# Side-chain substitutions in a minibinder against an AbiEi-domain transcriptional regulator

The binder covers a mixed surface of helices and loops on its target, a transcriptional regulator with an AbiEi antitoxin domain of a type IV toxin-antitoxin system. Aromatic and aliphatic side chains lie there among arginines and acidic residues. All structures and binding outcomes described here are model predictions, not experimental findings.

Target sequence: MTDTLPGVLLLHADAKLADAWVRRGVVPSYVVPLPGWTAIVPADHTQLGAPYDDSLTVLANRPVPTRLRTALGFFVIGDIAVVSAQTRGSRSTPRMLSWAPGHGADEMPGFPTLKVGQLAEAAGLHEGDVRAVTRVLGARTGRPVERLQELMKVLALPGAAMLRGEGVKSDLEAVLVEPDKSAVGHFEKVARDEDDMRAELREHS

Starting binder, 70 residues: DKELIKKELEELKEKYKDNKFITAIIQRLIDYIEEDDDLLIGFYTLRIQAIDTNDEEIKEAIKEIAKIQA

The binder has four helices. Helix 3 supplies most of the starting interface, reaching from target Trp21 and Arg62 across Phe187 to Glu194 and Arg198. Helices 1 and 4 meet the target loop around Arg91, and helix 2 lies against target Val190, Met197 and Leu201. Each variant is made from, and compared with, the best design so far.

## Variant 1: L46I

With L46I in place, predicted binding is weaker than for the starting design. Binder Leu46, in helix 3, rests against target Asn61 and Phe111, whereas isoleucine keeps only Asn61. Moving the side-chain branch closer to the backbone appears to cost the aromatic contact without supplying a replacement. Leucine stays.

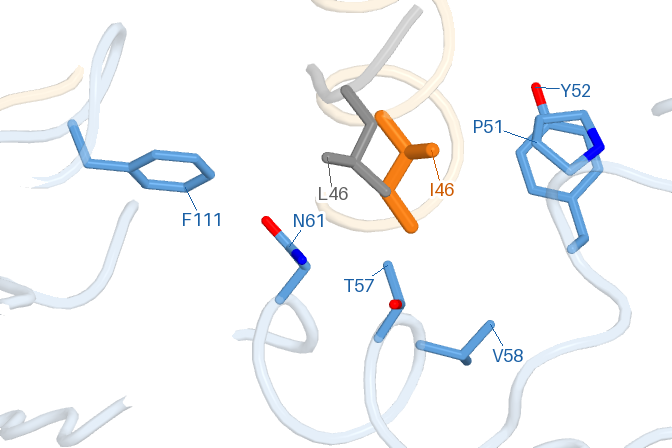
L46I beside target Pro51, Tyr52, Thr57, Val58, Asn61 and Phe111, with the old side chain gray, the new one orange and target residues blue. Only one of the repeated predictions is pictured each time, with dashes for its possible hydrogen bonds; the discussion ignores those that don't recur across predictions.

## Variant 2: D38L + Y44F + R47N

The D38L + Y44F + R47N variant is predicted to underperform the starting design by a wide margin. All three sites are in helix 3. Leu38 trades the aspartate's salt bridge to target Arg62 and hydrogen bond to Trp21 for contact with Pro63 and Pro65. Asn47 hydrogen-bonds to target Tyr52 and Glu194 but cannot reproduce the arginine's salt bridges to Glu194 and Asp195. Phe44 remains against target Glu194 and adds Met197. Lost charge pairing is a plausible cause, though the effects are not separated. None is kept.

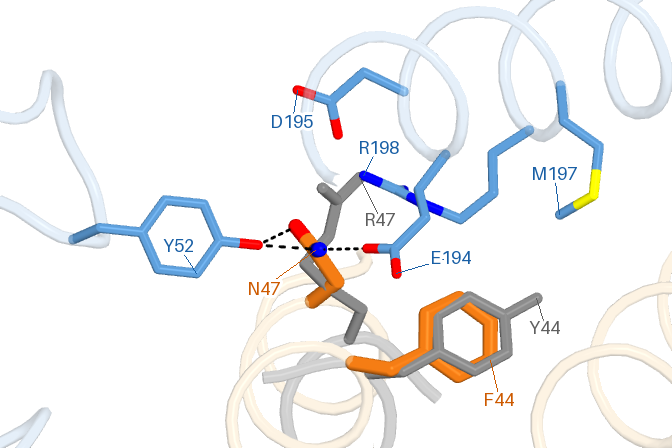
R47N and Y44F with target Tyr52, Glu194, Asp195, Met197 and Arg198.

## Variant 3: I68L

With I68L, the binder likely ranks below the starting design. Binder residue 68, in helix 4, hydrogen-bonds to target Arg91 through its backbone with either side chain. The contacts do not explain the decline, and isoleucine is retained.

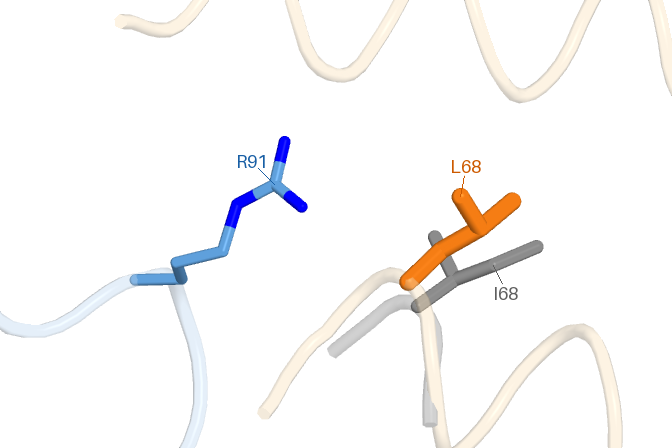
I68L next to target Arg91.

## Variant 4: R47G

With R47G in place, modelled binding is far weaker than for the starting design. Glycine only grazes target Tyr52 and Arg198, and the salt bridges to Glu194 and Asp195 disappear. Those bridges probably outweigh any repulsion between binder Arg47 and nearby target Arg198. Glycine may also destabilize helix 3. Arginine stays.

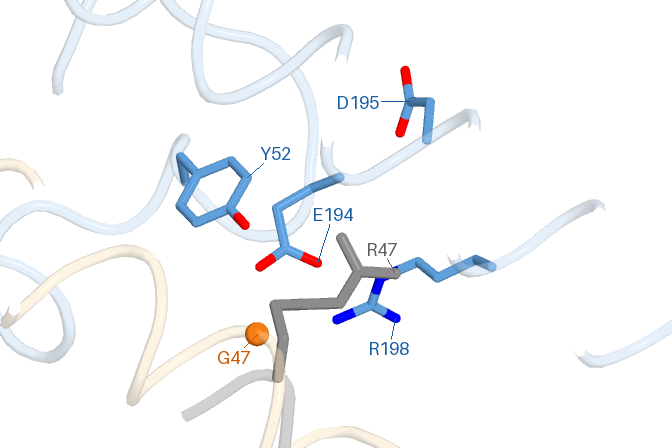
R47G with target Tyr52, Glu194, Asp195 and Arg198.

## Variant 5: I41V

The I41V variant's predicted binding falls short of the starting design's. Both side chains sit against target Pro63 from helix 3. Valine is one carbon smaller and may cover the proline ring less fully, but no contact is lost to confirm this. The substitution is dropped.

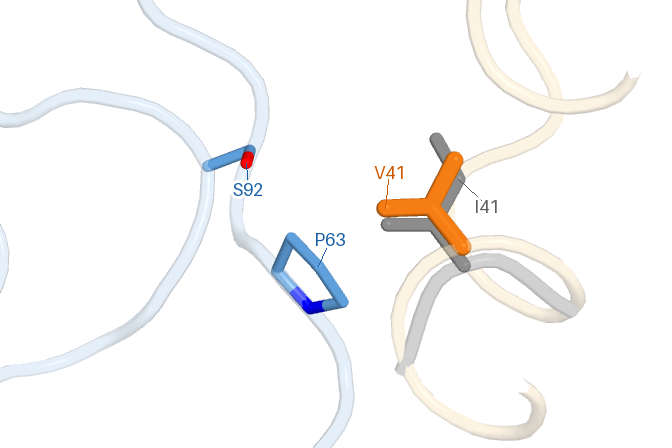
I41V near target Pro63 and Ser92.

## Variant 6: L39Q

With L39Q, the binder likely ranks above the starting design. Binder Leu39, early in helix 3, lies among target Gly25, Val26, Arg62 and Phe187. Glutamine stays against Val26, Arg62 and Phe187, and adds a hydrogen bond to the Val26 backbone. An amide may suit this partly polar site because it occupies similar space while pairing with a backbone group that leucine's side chain cannot satisfy. This becomes the best design so far.

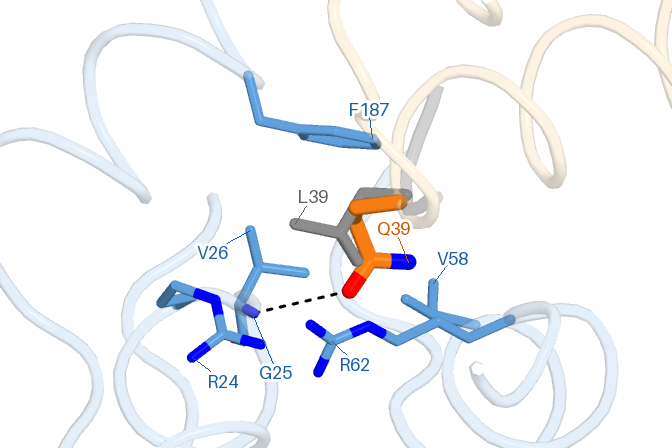
L39Q among target Arg24, Gly25, Val26, Val58, Arg62 and Phe187.

## Variant 7: L46I

With L46I in place alongside Gln39, predicted binding is stronger than for the best design so far. Where leucine touches target Asn61 and Phe111, isoleucine now nestles among Pro51, Tyr52, Thr57, Val58 and Asn61. Binder Thr45 takes over Phe111 and binder Phe43 reaches target Leu48, although Gln39 loses its hydrogen bond to target Val26.

The same substitution is unfavorable in variant 1, so its effect depends on residue 39. Glutamine there may let helix 3 settle in a position that brings isoleucine into this largely nonpolar pocket. L46I is carried forward.

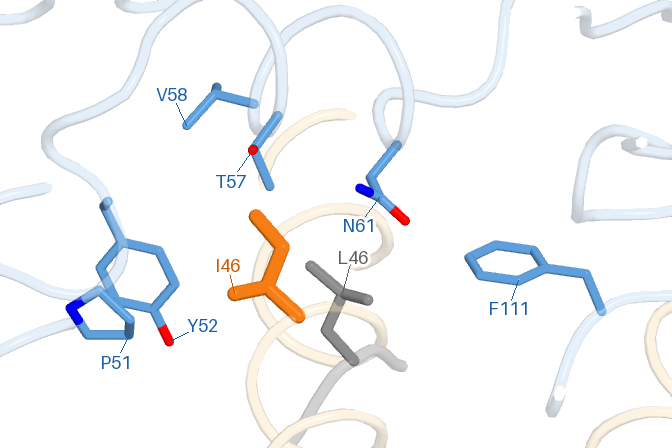
L46I with target Pro51, Tyr52, Thr57, Val58, Asn61 and Phe111.

## Variant 8: Y44I + I51L + A66K

The Y44I + I51L + A66K variant is predicted to outperform the best design so far. Residue 44, in helix 3, has no persistent target contact before or after. Loop residue 51 still only brushes target Arg198, as residue 66 in helix 4 does Gly110. Elsewhere, binder Asp38 settles against target Trp21, and Gln39 regains target Gly25 and the hydrogen bond to Val26. The benefit may therefore be indirect, and it cannot be assigned to one substitution. All three are carried forward.

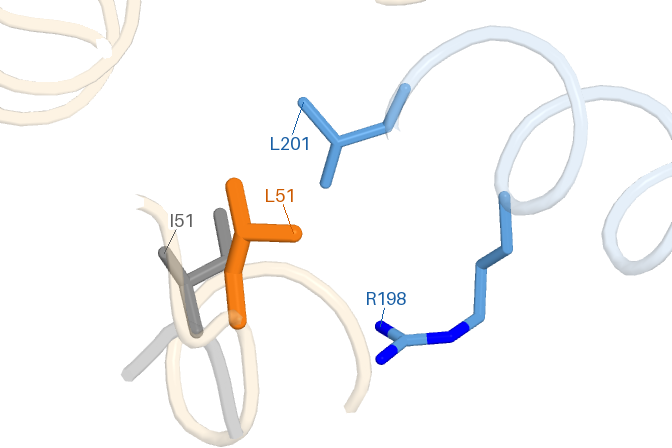
I51L near target Arg198 and Leu201.

## Variant 9: L4E + F43M + Q69L

With L4E + F43M + Q69L, the binder likely ranks alongside the best design so far. In helix 1, Glu4 forms a salt bridge with target Arg91, which leucine hardly reaches. In helix 3, Met43 keeps target Tyr52 and Phe187 but loses the phenylalanine's contacts with Val26 and Leu48. In helix 4, Leu69 preserves the backbone pairing with target Ser92 and Thr93. Gains and losses may cancel, and the set is not adopted.

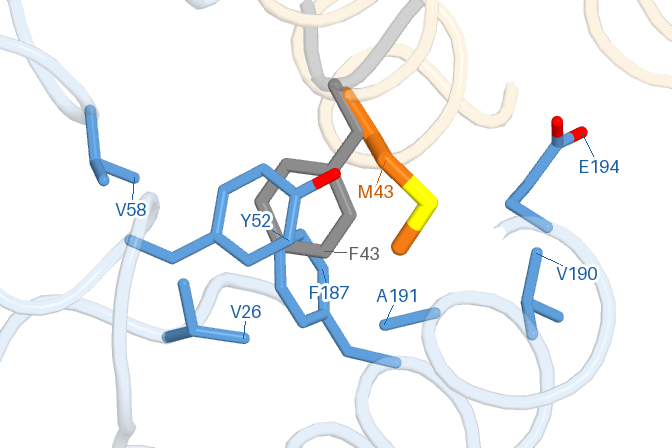
F43M with target Val26, Tyr52, Val58, Phe187, Val190, Ala191 and Glu194.

## Variant 10: T23V + T45I + Q49N

With T23V + T45I + Q49N in place, computed binding is about the same as for the best design so far. Residue 23, in helix 2, has no lasting target contact in either form. In helix 3, Ile45 leans on target Phe111 as threonine does. The shorter Asn49 loses the glutamine's hydrogen bond to the target Gly110 backbone and only skims Asn61, Gly110 and Phe111. The changes appear tolerated together, but none is kept.

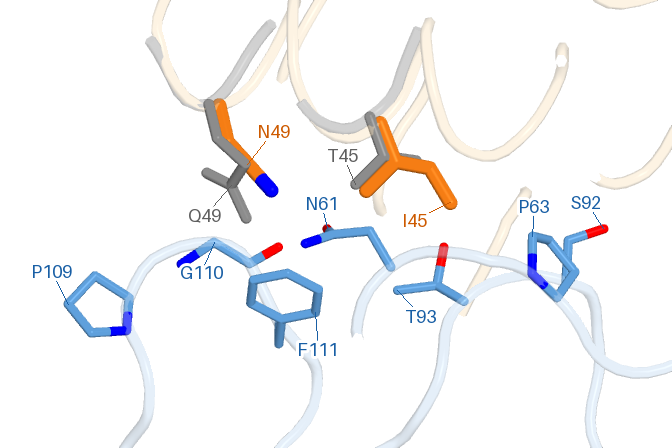
T45I and Q49N with target Asn61, Pro63, Ser92, Thr93, Pro109, Gly110 and Phe111.

## Variant 11: Q39A + I44L + Q49F

The Q39A + I44L + Q49F variant's predicted binding falls far below that of the best design so far. Ala39 loses target Gly25 and Val26, including the hydrogen bond, and scarcely reaches Arg62 and Phe187. Phe49 gives up target Gly110 and Phe111, while Leu44 makes only glancing contact with Glu194. Binder Asp38 also sits less closely against target Trp21 and Arg62. Emptying the site around residue 39 plausibly contributes, but its share is not isolated. The set is discarded.

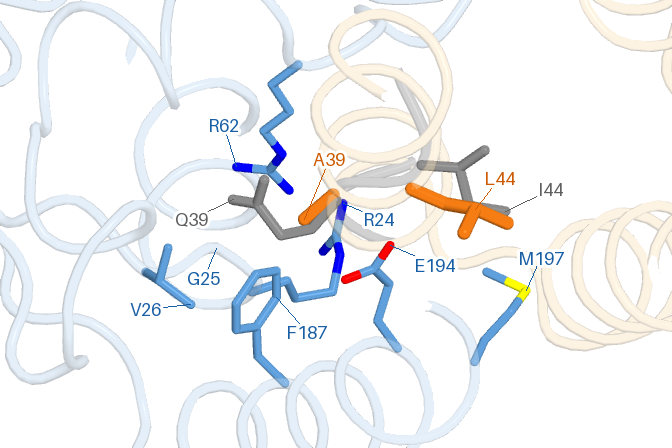
Q39A and I44L with target Arg24, Gly25, Val26, Arg62, Phe187, Glu194 and Met197.

## Variant 12: I5M

With I5M, the binder likely ranks level with the best design so far. Binder Ile5, in helix 1, lies against target Arg91, and the longer methionine extends to Ser92 as well. Either nonpolar side chain seems adequate against this loop. Isoleucine stays.

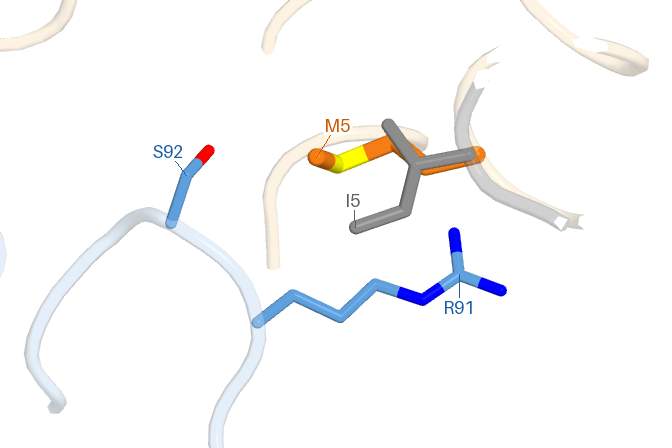
I5M beside target Arg91 and Ser92.

## Variant 13: Q49N

With Q49N alone in place, predicted binding matches that of the best design so far. Asparagine again gives up the hydrogen bond to target Gly110 and the close contact with Gly110 and Phe111. Together with variant 10, this suggests that these interactions add little, perhaps because water can satisfy the loop backbone equally well. Glutamine is retained.

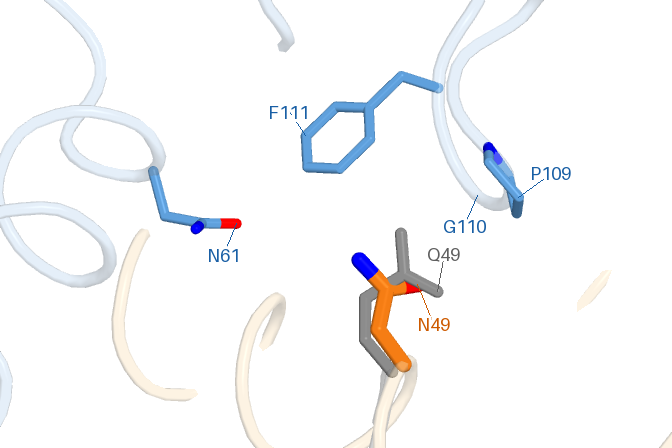
Q49N with target Asn61, Pro109, Gly110 and Phe111.

## Variant 14: D38Q

The D38Q variant is predicted to underperform the best design so far by a large margin. Binder Asp38 forms a salt bridge with target Arg62 and a hydrogen bond with Trp21, whereas neutral glutamine keeps only contact with Pro63. Neighboring binder Gln39 also loses target Gly25 and Val26. The short, charged carboxylate appears to anchor this end of helix 3, consistent with variant 2. Aspartate stays.

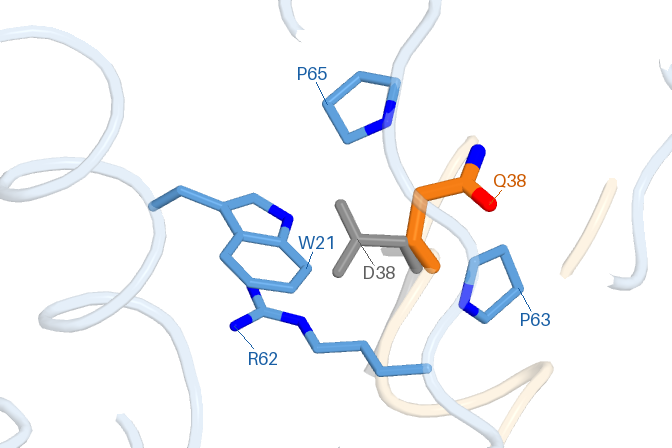
D38Q with target Trp21, Arg62, Pro63 and Pro65.

## Variant 15: L4R

With L4R, the binder likely ranks below the best design so far. Leucine hardly reaches target Arg91, but arginine brings a like charge close to it. Binder Gln69 also loses its backbone pairing with target Ser92, and binder Phe21 leaves target Leu201. Repulsion is a reasonable inference, although the opposite charge brings no net gain within variant 9. Leucine is retained.

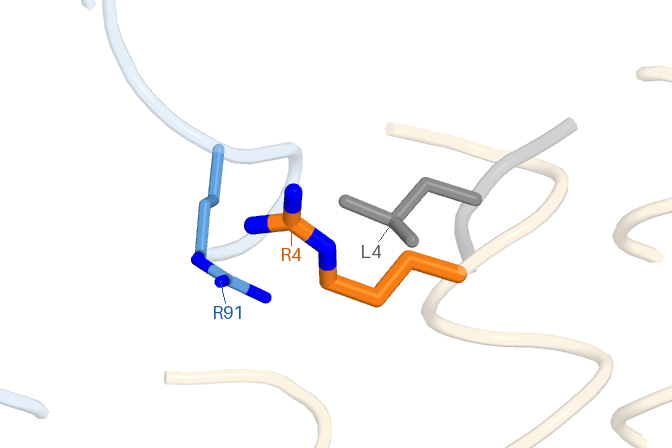
L4R next to target Arg91.

## Variant 16: L40K + R47L + I58V

With L40K + R47L + I58V in place, modelled binding is weaker than for the best design so far. Leu47 touches target Glu194 and Arg198 but loses the salt bridges to Glu194 and Asp195, along with the arginine's contact with Pro51 and hydrogen bond to Tyr52. In helix 3, Lys40 keeps the leucine's target neighbors, His186, Phe187 and Val190, while placing a charge on a largely nonpolar patch. In helix 4, Val58 comes just within reach of target Leu201. The decline fits the other Arg47 replacements, though all three changes may contribute. None is kept.

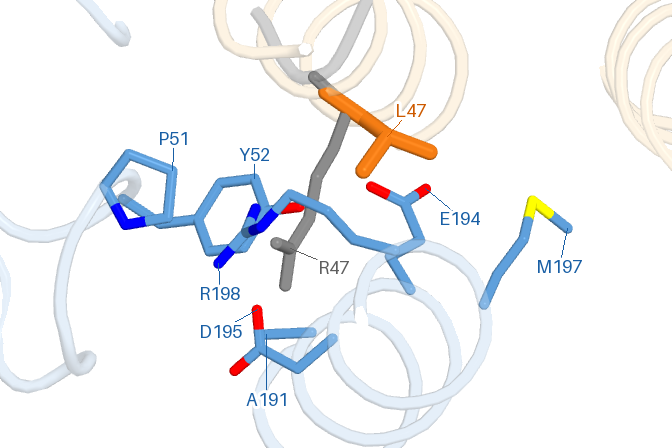
R47L with target Pro51, Tyr52, Ala191, Glu194, Asp195, Met197 and Arg198.

## Variant 17: I25F

The I25F variant's predicted binding trails far behind that of the best design so far. Neither side chain at this helix 2 position has a stable target contact. Nevertheless, binder Ile5 and Glu8 lose target Arg91, and Gln39 loses its hydrogen bond to target Val26, while binder Arg28 and Tyr32 gain contact with target Glu194. The bulky ring may disturb the binder's own helical packing and shift its pose. Isoleucine stays.

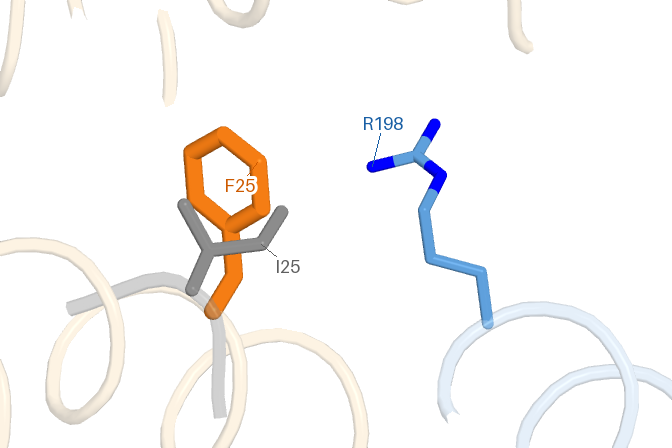
I25F and target Arg198, with the previous binder superimposed on the new pose.

## Variant 18: Q39K

With Q39K, the binder likely ranks far below the best design so far. Lysine contacts target Gly25, Ala183 and Phe187, leaving Arg62 and Val26 and losing the backbone hydrogen bond. Binder Phe43 slips from target Val26 and Leu48 toward Val190 and Ala191, and binder Ile46 loses target Pro51. A long, positive side chain may be poorly accommodated beside target Arg62, displacing helix 3. Glutamine is retained.

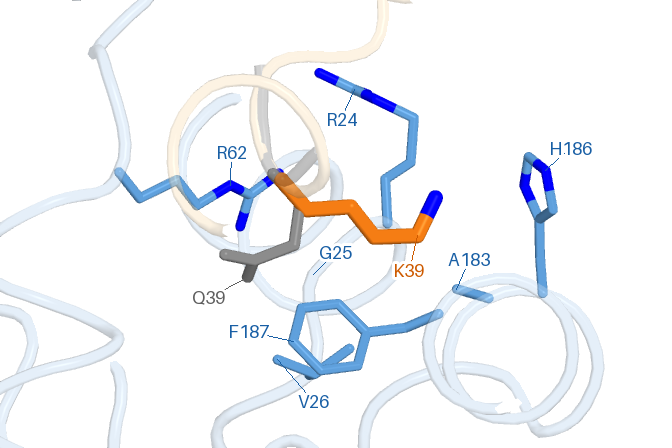
Q39K with target Arg24, Gly25, Val26, Arg62, Ala183, His186 and Phe187.

## Final design

The best design overall is variant 8, which carries L39Q + Y44I + L46I + I51L + A66K. It is predicted to bind far better than the starting design, and its interface is modelled with confidence.

Final sequence: DKELIKKELEELKEKYKDNKFITAIIQRLIDYIEEDDDQLIGFITIRIQALDTNDEEIKEAIKEIKKIQA

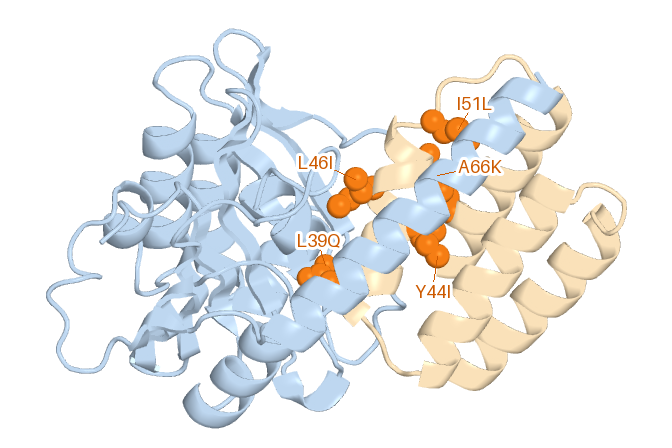
The final complex, with the target pale blue, the binder pale orange and side chains that differ from the start shown as orange spheres.

## What the target wants from a binder

The predictions favor an interface carried by helix 3, with a charged anchor toward each end: binder Asp38 against target Arg62 and Trp21, and binder Arg47 against target Glu194, Asp195 and Tyr52. At binder position 39 they favor glutamine, a neutral polar side chain able to reach the target Val26 backbone.

The rest of this face is mainly nonpolar. In the preferred design, binder Leu40 covers target Phe187 and Val190, Ile41 covers Pro63, and Phe43 spans Val26, Leu48, Tyr52 and Phe187. Binder Ile46 fills the pocket by target Pro51 and Val58, but is favored only with Gln39 present. Ile44, Leu51 and Lys66 are supported only as a group.

A second contact area joins binder Ile5, Glu8 and the backbone of residues 68 and 69 to the target loop from Arg91 to Thr93. Methionine at binder position 5 and asparagine at 49 are tolerated without predicted gain.

The predictions argue against neutralizing either anchor, placing a positive charge at binder position 4 or 39, or introducing a bulky ring at 25. Even the conservative I41V and I68L substitutions are disfavored, so side-chain shape deserves attention where contacts appear unchanged.